User: A tryptophan flanked by aliphatic and acidic side chains marks this site on the flagellar assembly factor FliW.

The target is: MNIYTKYFGNIKIDPRKIITFPKGIPAFEKSKQYVLLEIEENDNFQCLQSIENVEVAFFLIVPWNFFPDYELNIPQEDLKELKITKIEQVALYNIVSISENLQKMTANLLAPIVINQETLQGKQVILHQENYHTKHPLLFDEKKEEV

The starting nanobody is: EVQLVESGGGLVQPGGSLRLSCAASGRLSLAPYAAWYRQAPGKGRELVAGIPILEITKYADSVKGRFTISRDNAKNTLYLQMNSLRPEDTAVYYCAAMSLELEGGRIRFLGPPLYWGQGTLVTVSS

Co-folded model of the target and the binder:
């Protein structure tokens, strides 16, 4: 299946890997079908691309690559909605925001993307934990990099 | 009891290969995240490879193209295939897995988010 993407042109995807967000993502509720794309030469991030709207795409991180102490309590109602009954079904990502300065990237730890990897259904879940917010800085090596 | 058991370390010549295994038991899970770390003499632990349950993995720059992390969910076992080994890869290699349970309709951590094994030594030397 061929799709147009925001950042990677026209690509071929496996339709069996399409992830459905039955309620969409907040502020983007009309986009309900997504594919998770690898970013070549930068495995810090993945791209969640709407197959329905080329302009809708999100950069994601795997939280424990950056925040090894990230501890979350996913509410029961969200687990039921996603039909999650065992841990092996759970995939977790966090949306990254990129400021005008590309060296100031932040992650939304308050509202992870939760996916049931067996059903390929996903939801952005809002946590009720006071120590997380929407703009946690991503900390890379202190070595200076060209912008 | 919760346990992570690493195996497959040893002495190997530069350019050689090793396959590390990590068996997780008890309440430990390789979901939603598992990883290999290493600690060289006189250095801190560093991430070698992290694997989320959906297949897009992260590798340290120093091991890209040489190492492959993989997982067998049926055996609750994590693997690290190490090819083209260099003296700089000499380290104790640690498996990390999550201590999670689904209880009362909630996901709970049973301690720190990541548990660590005892490590397996890899020595790359002529």
């Amino acid at each position: 299946m061929n799709i147009y993407t925001k950042y990677f042109g026209n690509i071929k995807i496996d339709p069996r890997k399409i992830i459905t967000f039955p309620k969409g993502i907040p502020a983007f509720e009309k986009s309900k079908q997504y594919v998770l794309l690898e970013i070549e030469e930068n495995d810090n991030f993945q791209c969640l691309q709407s197959i329905e709207n080329v302009e809708v795409a999100f950069f994601l991180i795997v939280p424990w690559n950056f925040f090894p102490d990230y501890e979350l309590n996913i509410p029961q109602e969200d687990l039921k909605e996603l039909k999650i009954t065992k841990i092996e079904q759970v995939a977790l990502y966090n949306i990254v925001s990129i400021s005008e300065n590309l060296q100031k990237m932040t992650a939304n730890l308050l509202a992870p993307i939760v996916i049931n990897q067996e059903t390929l259904q996903g939801k952005q879940v809002i946590l009720h934990q006071e120590n997380y917010h929407t703009k946690h800085p991503l900390l890379f090596d202190e070595k200076k990099e060209e912008v | 009891e919760v346990q992570l058991v690493e195996s497959g370390g040893g002495l190997v010549q530069p350019g050689g290969s090793l396959r590390l295994s990590c068996a997780a038991s008890g309440r430990l899970s390789l979901a939603p995240y598992a990883a290999w770390y290493r600690q060289a003499p006189g250095k801190g632990r560093e991430l070698v490879a992290g694997i989320p349950i959906l297949e897009i993995t992260k590798y340290a720059d120093s091991v890209k193209g040489r190492f492959t992390i993989s997982r067998d969910n049926a055996k609750n076992t994590l693997y690290l295939q190490m090819n083209s080994l260099r003296p700089e890869d000499t380290a104790v290699y640690y498996c990390a897995a999550m201590s999670l349970e689904l209880e009362g309709g909630r996901i709970r951590f049973l301690g720190p988010p990541l548990y660590w094994g005892q490590g397996t030594l890899v020595t790359v030397s002529s």

How should I read its variants?

Reply: All structures and binding effects here are predicted; none of these binders has been made or assayed. Numbering runs sequentially along each chain, not by an antibody scheme, and that target tryptophan is W64. Each variant carries binder substitutions and is compared with the parent, the best design so far. Only improvements carry forward.

User: In CDR1, P32 rests against target W64, V90 and L92. Is P32W an upgrade?

Reply: No, more of a predicted sidegrade. The new tryptophan touches W64 and hydrogen-bonds to the V90 backbone. The pose shifts, and contacts gained elsewhere may offset those lost.

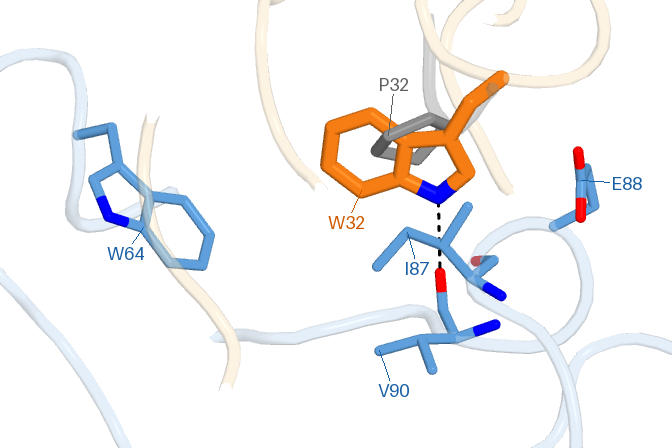
P32W near target W64 and V90, with the old binder overlaid on the new pose, the old side chain gray, the new one orange and target residues blue. Only one of the repeated predictions is pictured each time, with dashes for its possible hydrogen bonds; only those that persist from model to model count as bonds in the text.

User: In CDR2, L54 nestles among target L36, A91, Y93, I115 and Q117. Does L54I gain or lose affinity?

Reply: It loses predicted affinity. No reliable pose emerges, so it is only a guess that branching nearer the backbone fits this largely hydrophobic patch poorly.

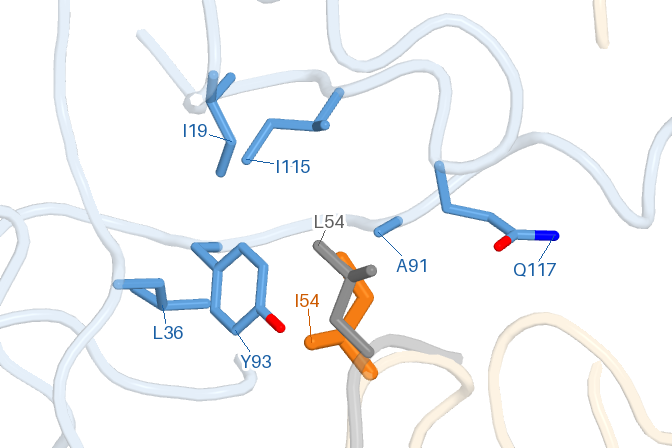
L54I beside target L36, A91, Y93 and I115.

User: In CDR3, P113 touches target D69 and E71. Is the P113Y variant a stronger binder?

Reply: No, it's predicted to be weaker. Its placement is too uncertain to read contacts from, though proline may help shape the loop.

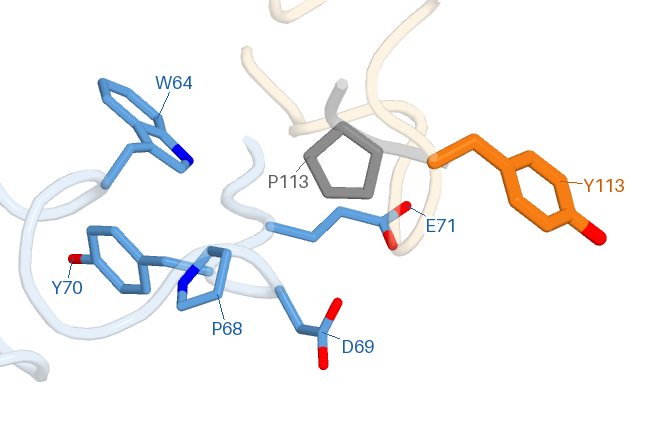
P113Y overlaid on the parent's pose, near target D69 and E71.

User: F109 in CDR3 lies against target E71 and L72. Is F109R an upgrade?

Reply: Yes, a predicted upgrade, and the new parent. Arginine meets target W64 and P68, hydrogen-bonding to the latter's backbone. The pose shifts and binder G105 pairs backbones with target I74, so the benefit may come from reseating the loop.

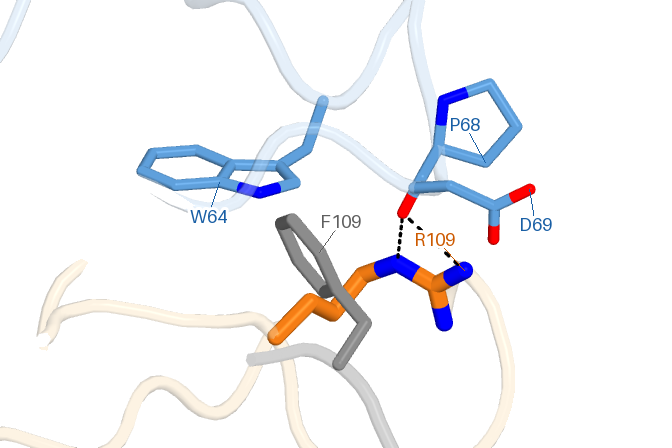
F109R near target W64 and P68, with the old binder overlaid on the new pose.

User: P32 now lacks a steady partner, while I53 in CDR2 touches target A91 and Q117. Does P32N/I53S gain or lose affinity?

Reply: It gains a great deal of predicted affinity and becomes the parent. N32 hydrogen-bonds to the target's V90 backbone, S53 keeps the A91 contact, and the backbones of binder A31 and L54 bond to Q117. Compact polar residues may let both loops settle closer, but neither substitution can be credited alone.

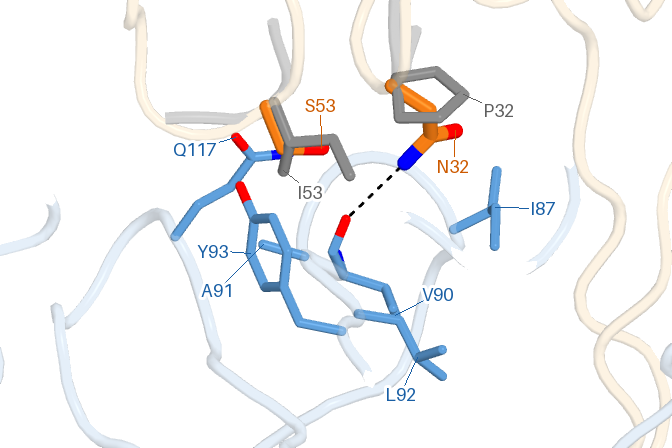
P32N/I53S near target V90, A91 and Q117.

User: A31 in CDR1 contacts target E88 and Q117, and L100 in CDR3 contacts W64 and I87. Is A31T/L100I a stronger binder?

Reply: No, it's modelled as weaker. Both side chains keep their packing partners, but position 31 loses its backbone bond to Q117 and binder I107 leaves I87. Beta-branching may disturb the fit.

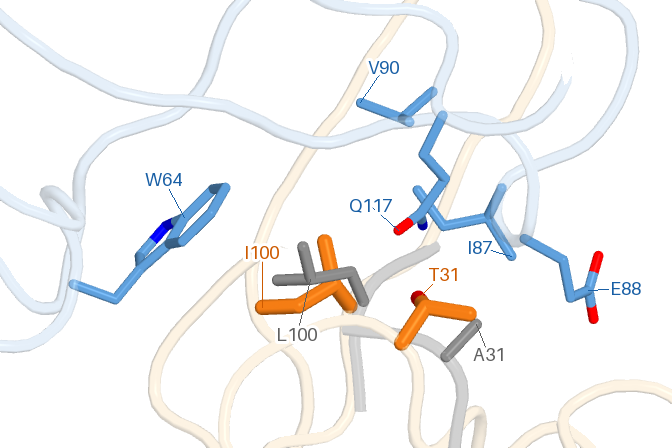
A31T/L100I near target W64, I87 and E88.

User: In CDR3, E101 grazes target I87, and L102 leans on K86 and I87. Is E101D/L102V an upgrade?

Reply: No, a large predicted downgrade. D101 has no lasting contact, V102 reaches only I87, and binder A31 and N32 lose their bonds to Q117 and V90. The shorter side chains may unsettle the interface, despite new bonds elsewhere.

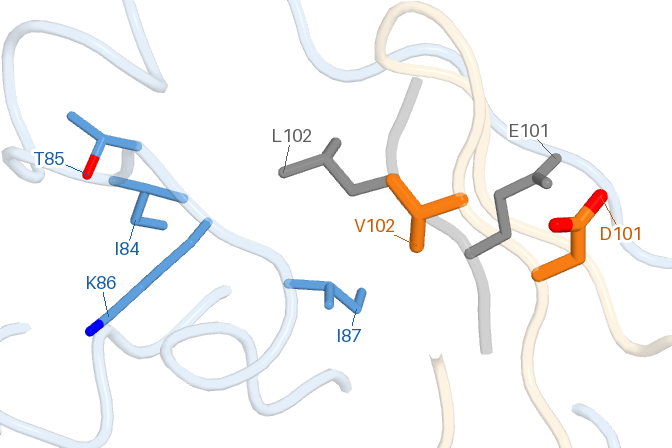
E101D/L102V near target K86 and I87.

User: S29 in CDR1 touches target E88. Does S29G gain or lose affinity?

Reply: It loses computed affinity. Glycine holds no steady contact, and CDR2 contacts rearrange. Losing the side chain or loosening the backbone could be responsible.

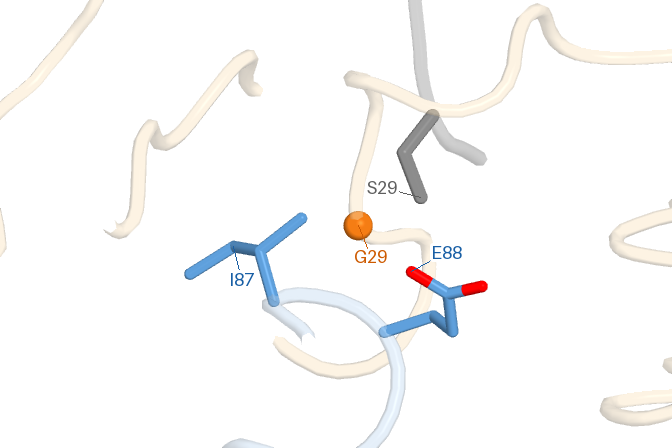
S29G beside target I87 and E88.

User: In CDR2, S53 meets target A91, and I56 meets L36 and E38. Is S53P/I56S a stronger binder?

Reply: No, it's expected to bind about as well. P53 keeps A91 and adds a backbone hydrogen bond to target Y93, while S56 gives up L36 but bonds to E38. Polar gains may balance lost packing.

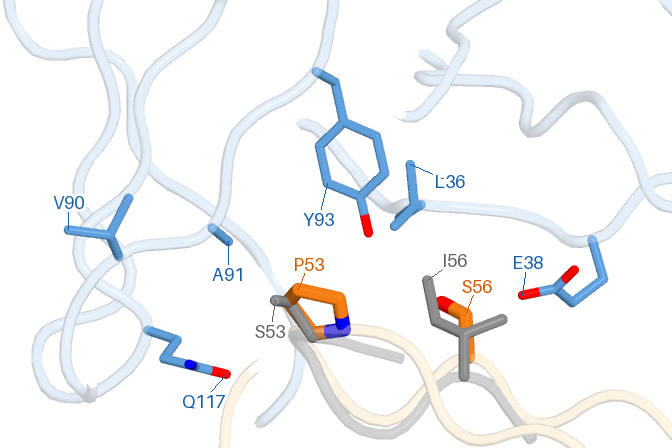
S53P/I56S near target L36, E38, A91 and Y93.

User: N32 bonds to the target's V90 backbone, and R106 in CDR3 forms a salt bridge with target E71. Is N32L/R106H an upgrade?

Reply: No, a large computed downgrade. L32 contacts target W64, A91 and L92, but its side chain cannot hydrogen-bond. H106 touches target N73 and trades the salt bridge for a hydrogen bond. Either polar loss could matter.

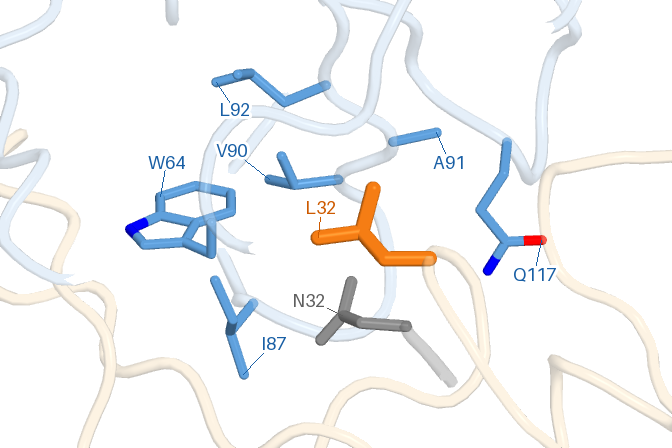
N32L near target W64, V90, A91 and L92.

User: P52 in CDR2 has no stable contact in this parent. Does P52R gain or lose affinity?

Reply: It gains predicted affinity and becomes the parent. Arginine forms a salt bridge with target E38 and hydrogen-bonds to the backbones of D43 and V147. Binder Y33 and M98 also meet V147. A long cationic side chain plausibly links the acidic loop to the target's tail.

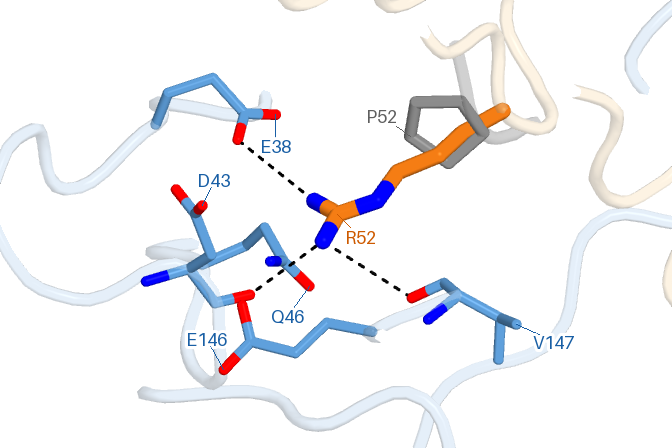
P52R near target E38, D43 and V147.

User: S29 now hydrogen-bonds to target E88. Is the S29R variant a stronger binder?

Reply: No, predicted binding is similar. Arginine touches target I87 and forms a salt bridge with E88, perhaps only repaying the cost of desolvating and ordering it.

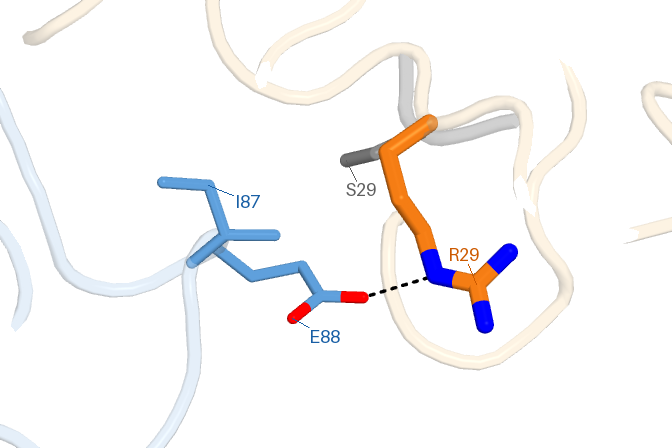
S29R beside target I87 and E88.

User: R106 still pairs its charge with target E71. Is R106T an upgrade?

Reply: No, a modelled sidegrade. Threonine touches E71 and hydrogen-bonds to target N73, while binder R108 takes over the salt bridge, which probably compensates.

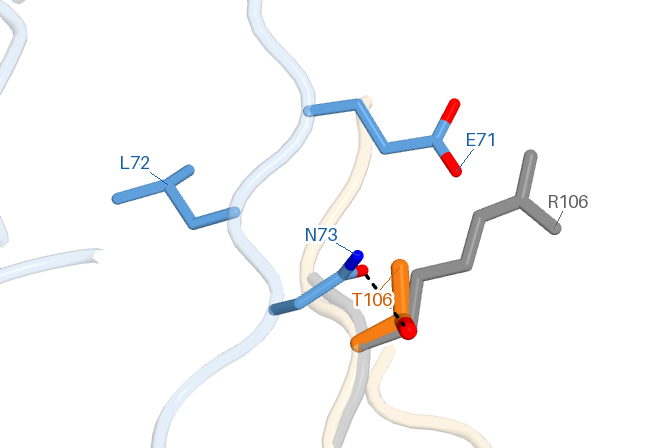
R106T near target E71 and N73.

User: S53 sits against target A91, and L114 in CDR3 against target E145. Does S53L/L114D gain or lose affinity?

Reply: Predicted affinity falls sharply. L53 touches A91 and target Y93, D114 loses E145, and the CDR1 bonds to Q117 and V90 disappear. Crowding at 53 or charge repulsion at 114 could explain it.

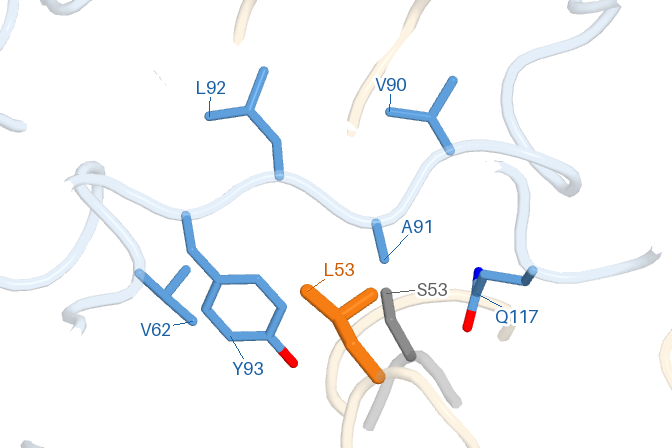
S53L near target A91, Y93 and Q117.

User: Given the hydrogen bond from S29 to target E88, is S29T a stronger binder?

Reply: No, it's predicted to bind about as well. Threonine's hydroxyl preserves that bond, and changes elsewhere seem to have little net effect.

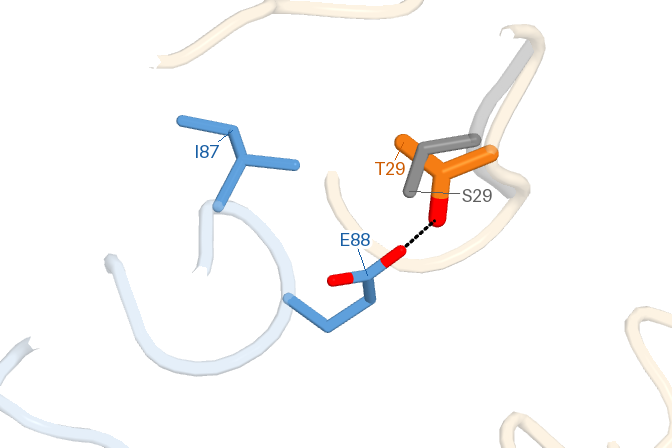
S29T beside target I87 and E88.

User: In CDR3, G104 brushes target Q76 and R108 rests on target E71. Is G104S/R108K an upgrade?

Reply: No, a computed sidegrade. Both contacts persist, probably because serine is small and lysine keeps the charge.

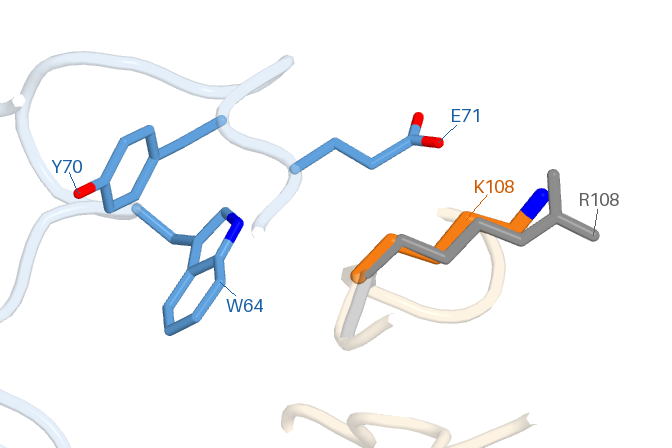
R108K near target Y70 and E71.

User: A31 contacts target E88 and Q117, while I56 lies on L36 and E38. Does A31L/I56W gain or lose affinity?

Reply: It loses modelled affinity. L31 keeps alanine's contacts, while W56 leaves L36 to lie across target E38, D43 and Q46. Binder R52 loses its salt bridge, suggesting that the bulky ring intrudes, though the substitutions aren't separated.

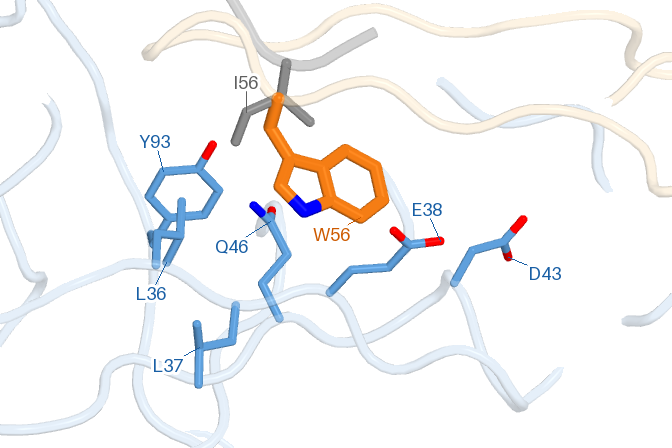
I56W near target L36, E38, D43 and Q46.

User: With S29 still bonded to target E88, is S29N a stronger binder?

Reply: No, expected binding is about the same. Asparagine only skims target I87 and E88, suggesting that serine's hydrogen bond is dispensable.

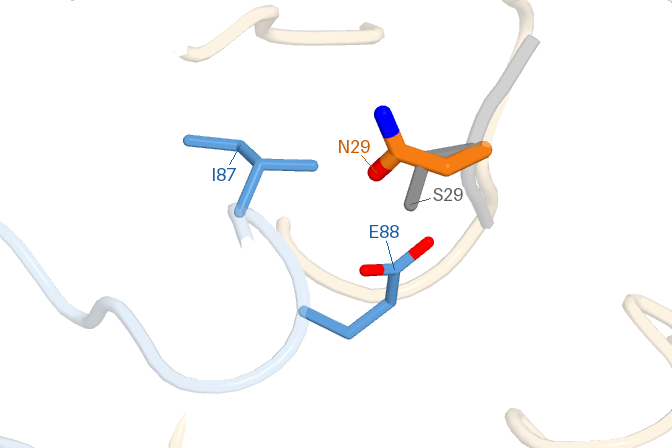
S29N beside target I87 and E88.

User: Which design is best overall, and what does this target want?

Reply: The best carries P32N/P52R/I53S/F109R. It is predicted to bind far better than the start, with a confidently modelled interface.

Its sequence is: EVQLVESGGGLVQPGGSLRLSCAASGRLSLANYAAWYRQAPGKGRELVAGIRSLEITKYADSVKGRFTISRDNAKNTLYLQMNSLRPEDTAVYYCAAMSLELEGGRIRRLGPPLYWGQGTLVTVSS

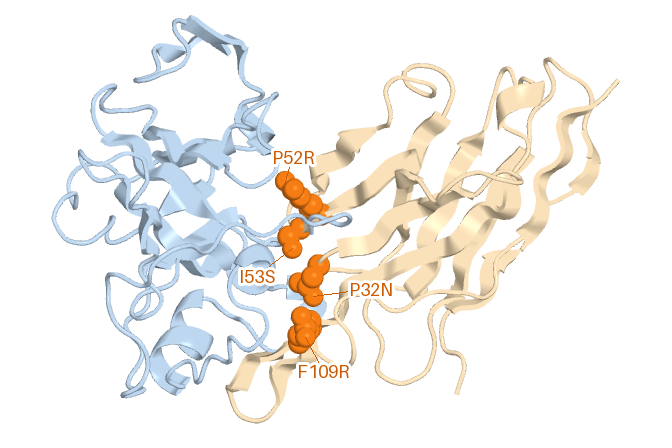
The whole final complex, with the target pale blue, the binder pale orange and side chains that differ from the start as orange spheres.

The predictions favor aliphatic side chains on two hydrophobic patches. Binder L54 fits against target A91, Y93 and I115, while binder M98, L100, L102 and I107 cover the region around target W64 and I87. Alongside, the CDR3 backbone pairs with target L72 and I74.

Around that core, they favor arginine at binder position 52, facing target E38 and D43, and at 109, near target P68. Asparagine at 32 together with serine at 53 suits the stretch around target V90 and A91. Binder position 29 accepts several polar side chains, and 106 accepts threonine with R108 nearby.

They disfavor S29G, L54I and P113Y individually. Paired substitutions suggest, less certainly, avoiding beta-branching at 31 and 100, shortening 101 and 102, combining leucine at 32 with histidine at 106, adding bulk at 53 or 56, and placing an acid at 114 beside target E145.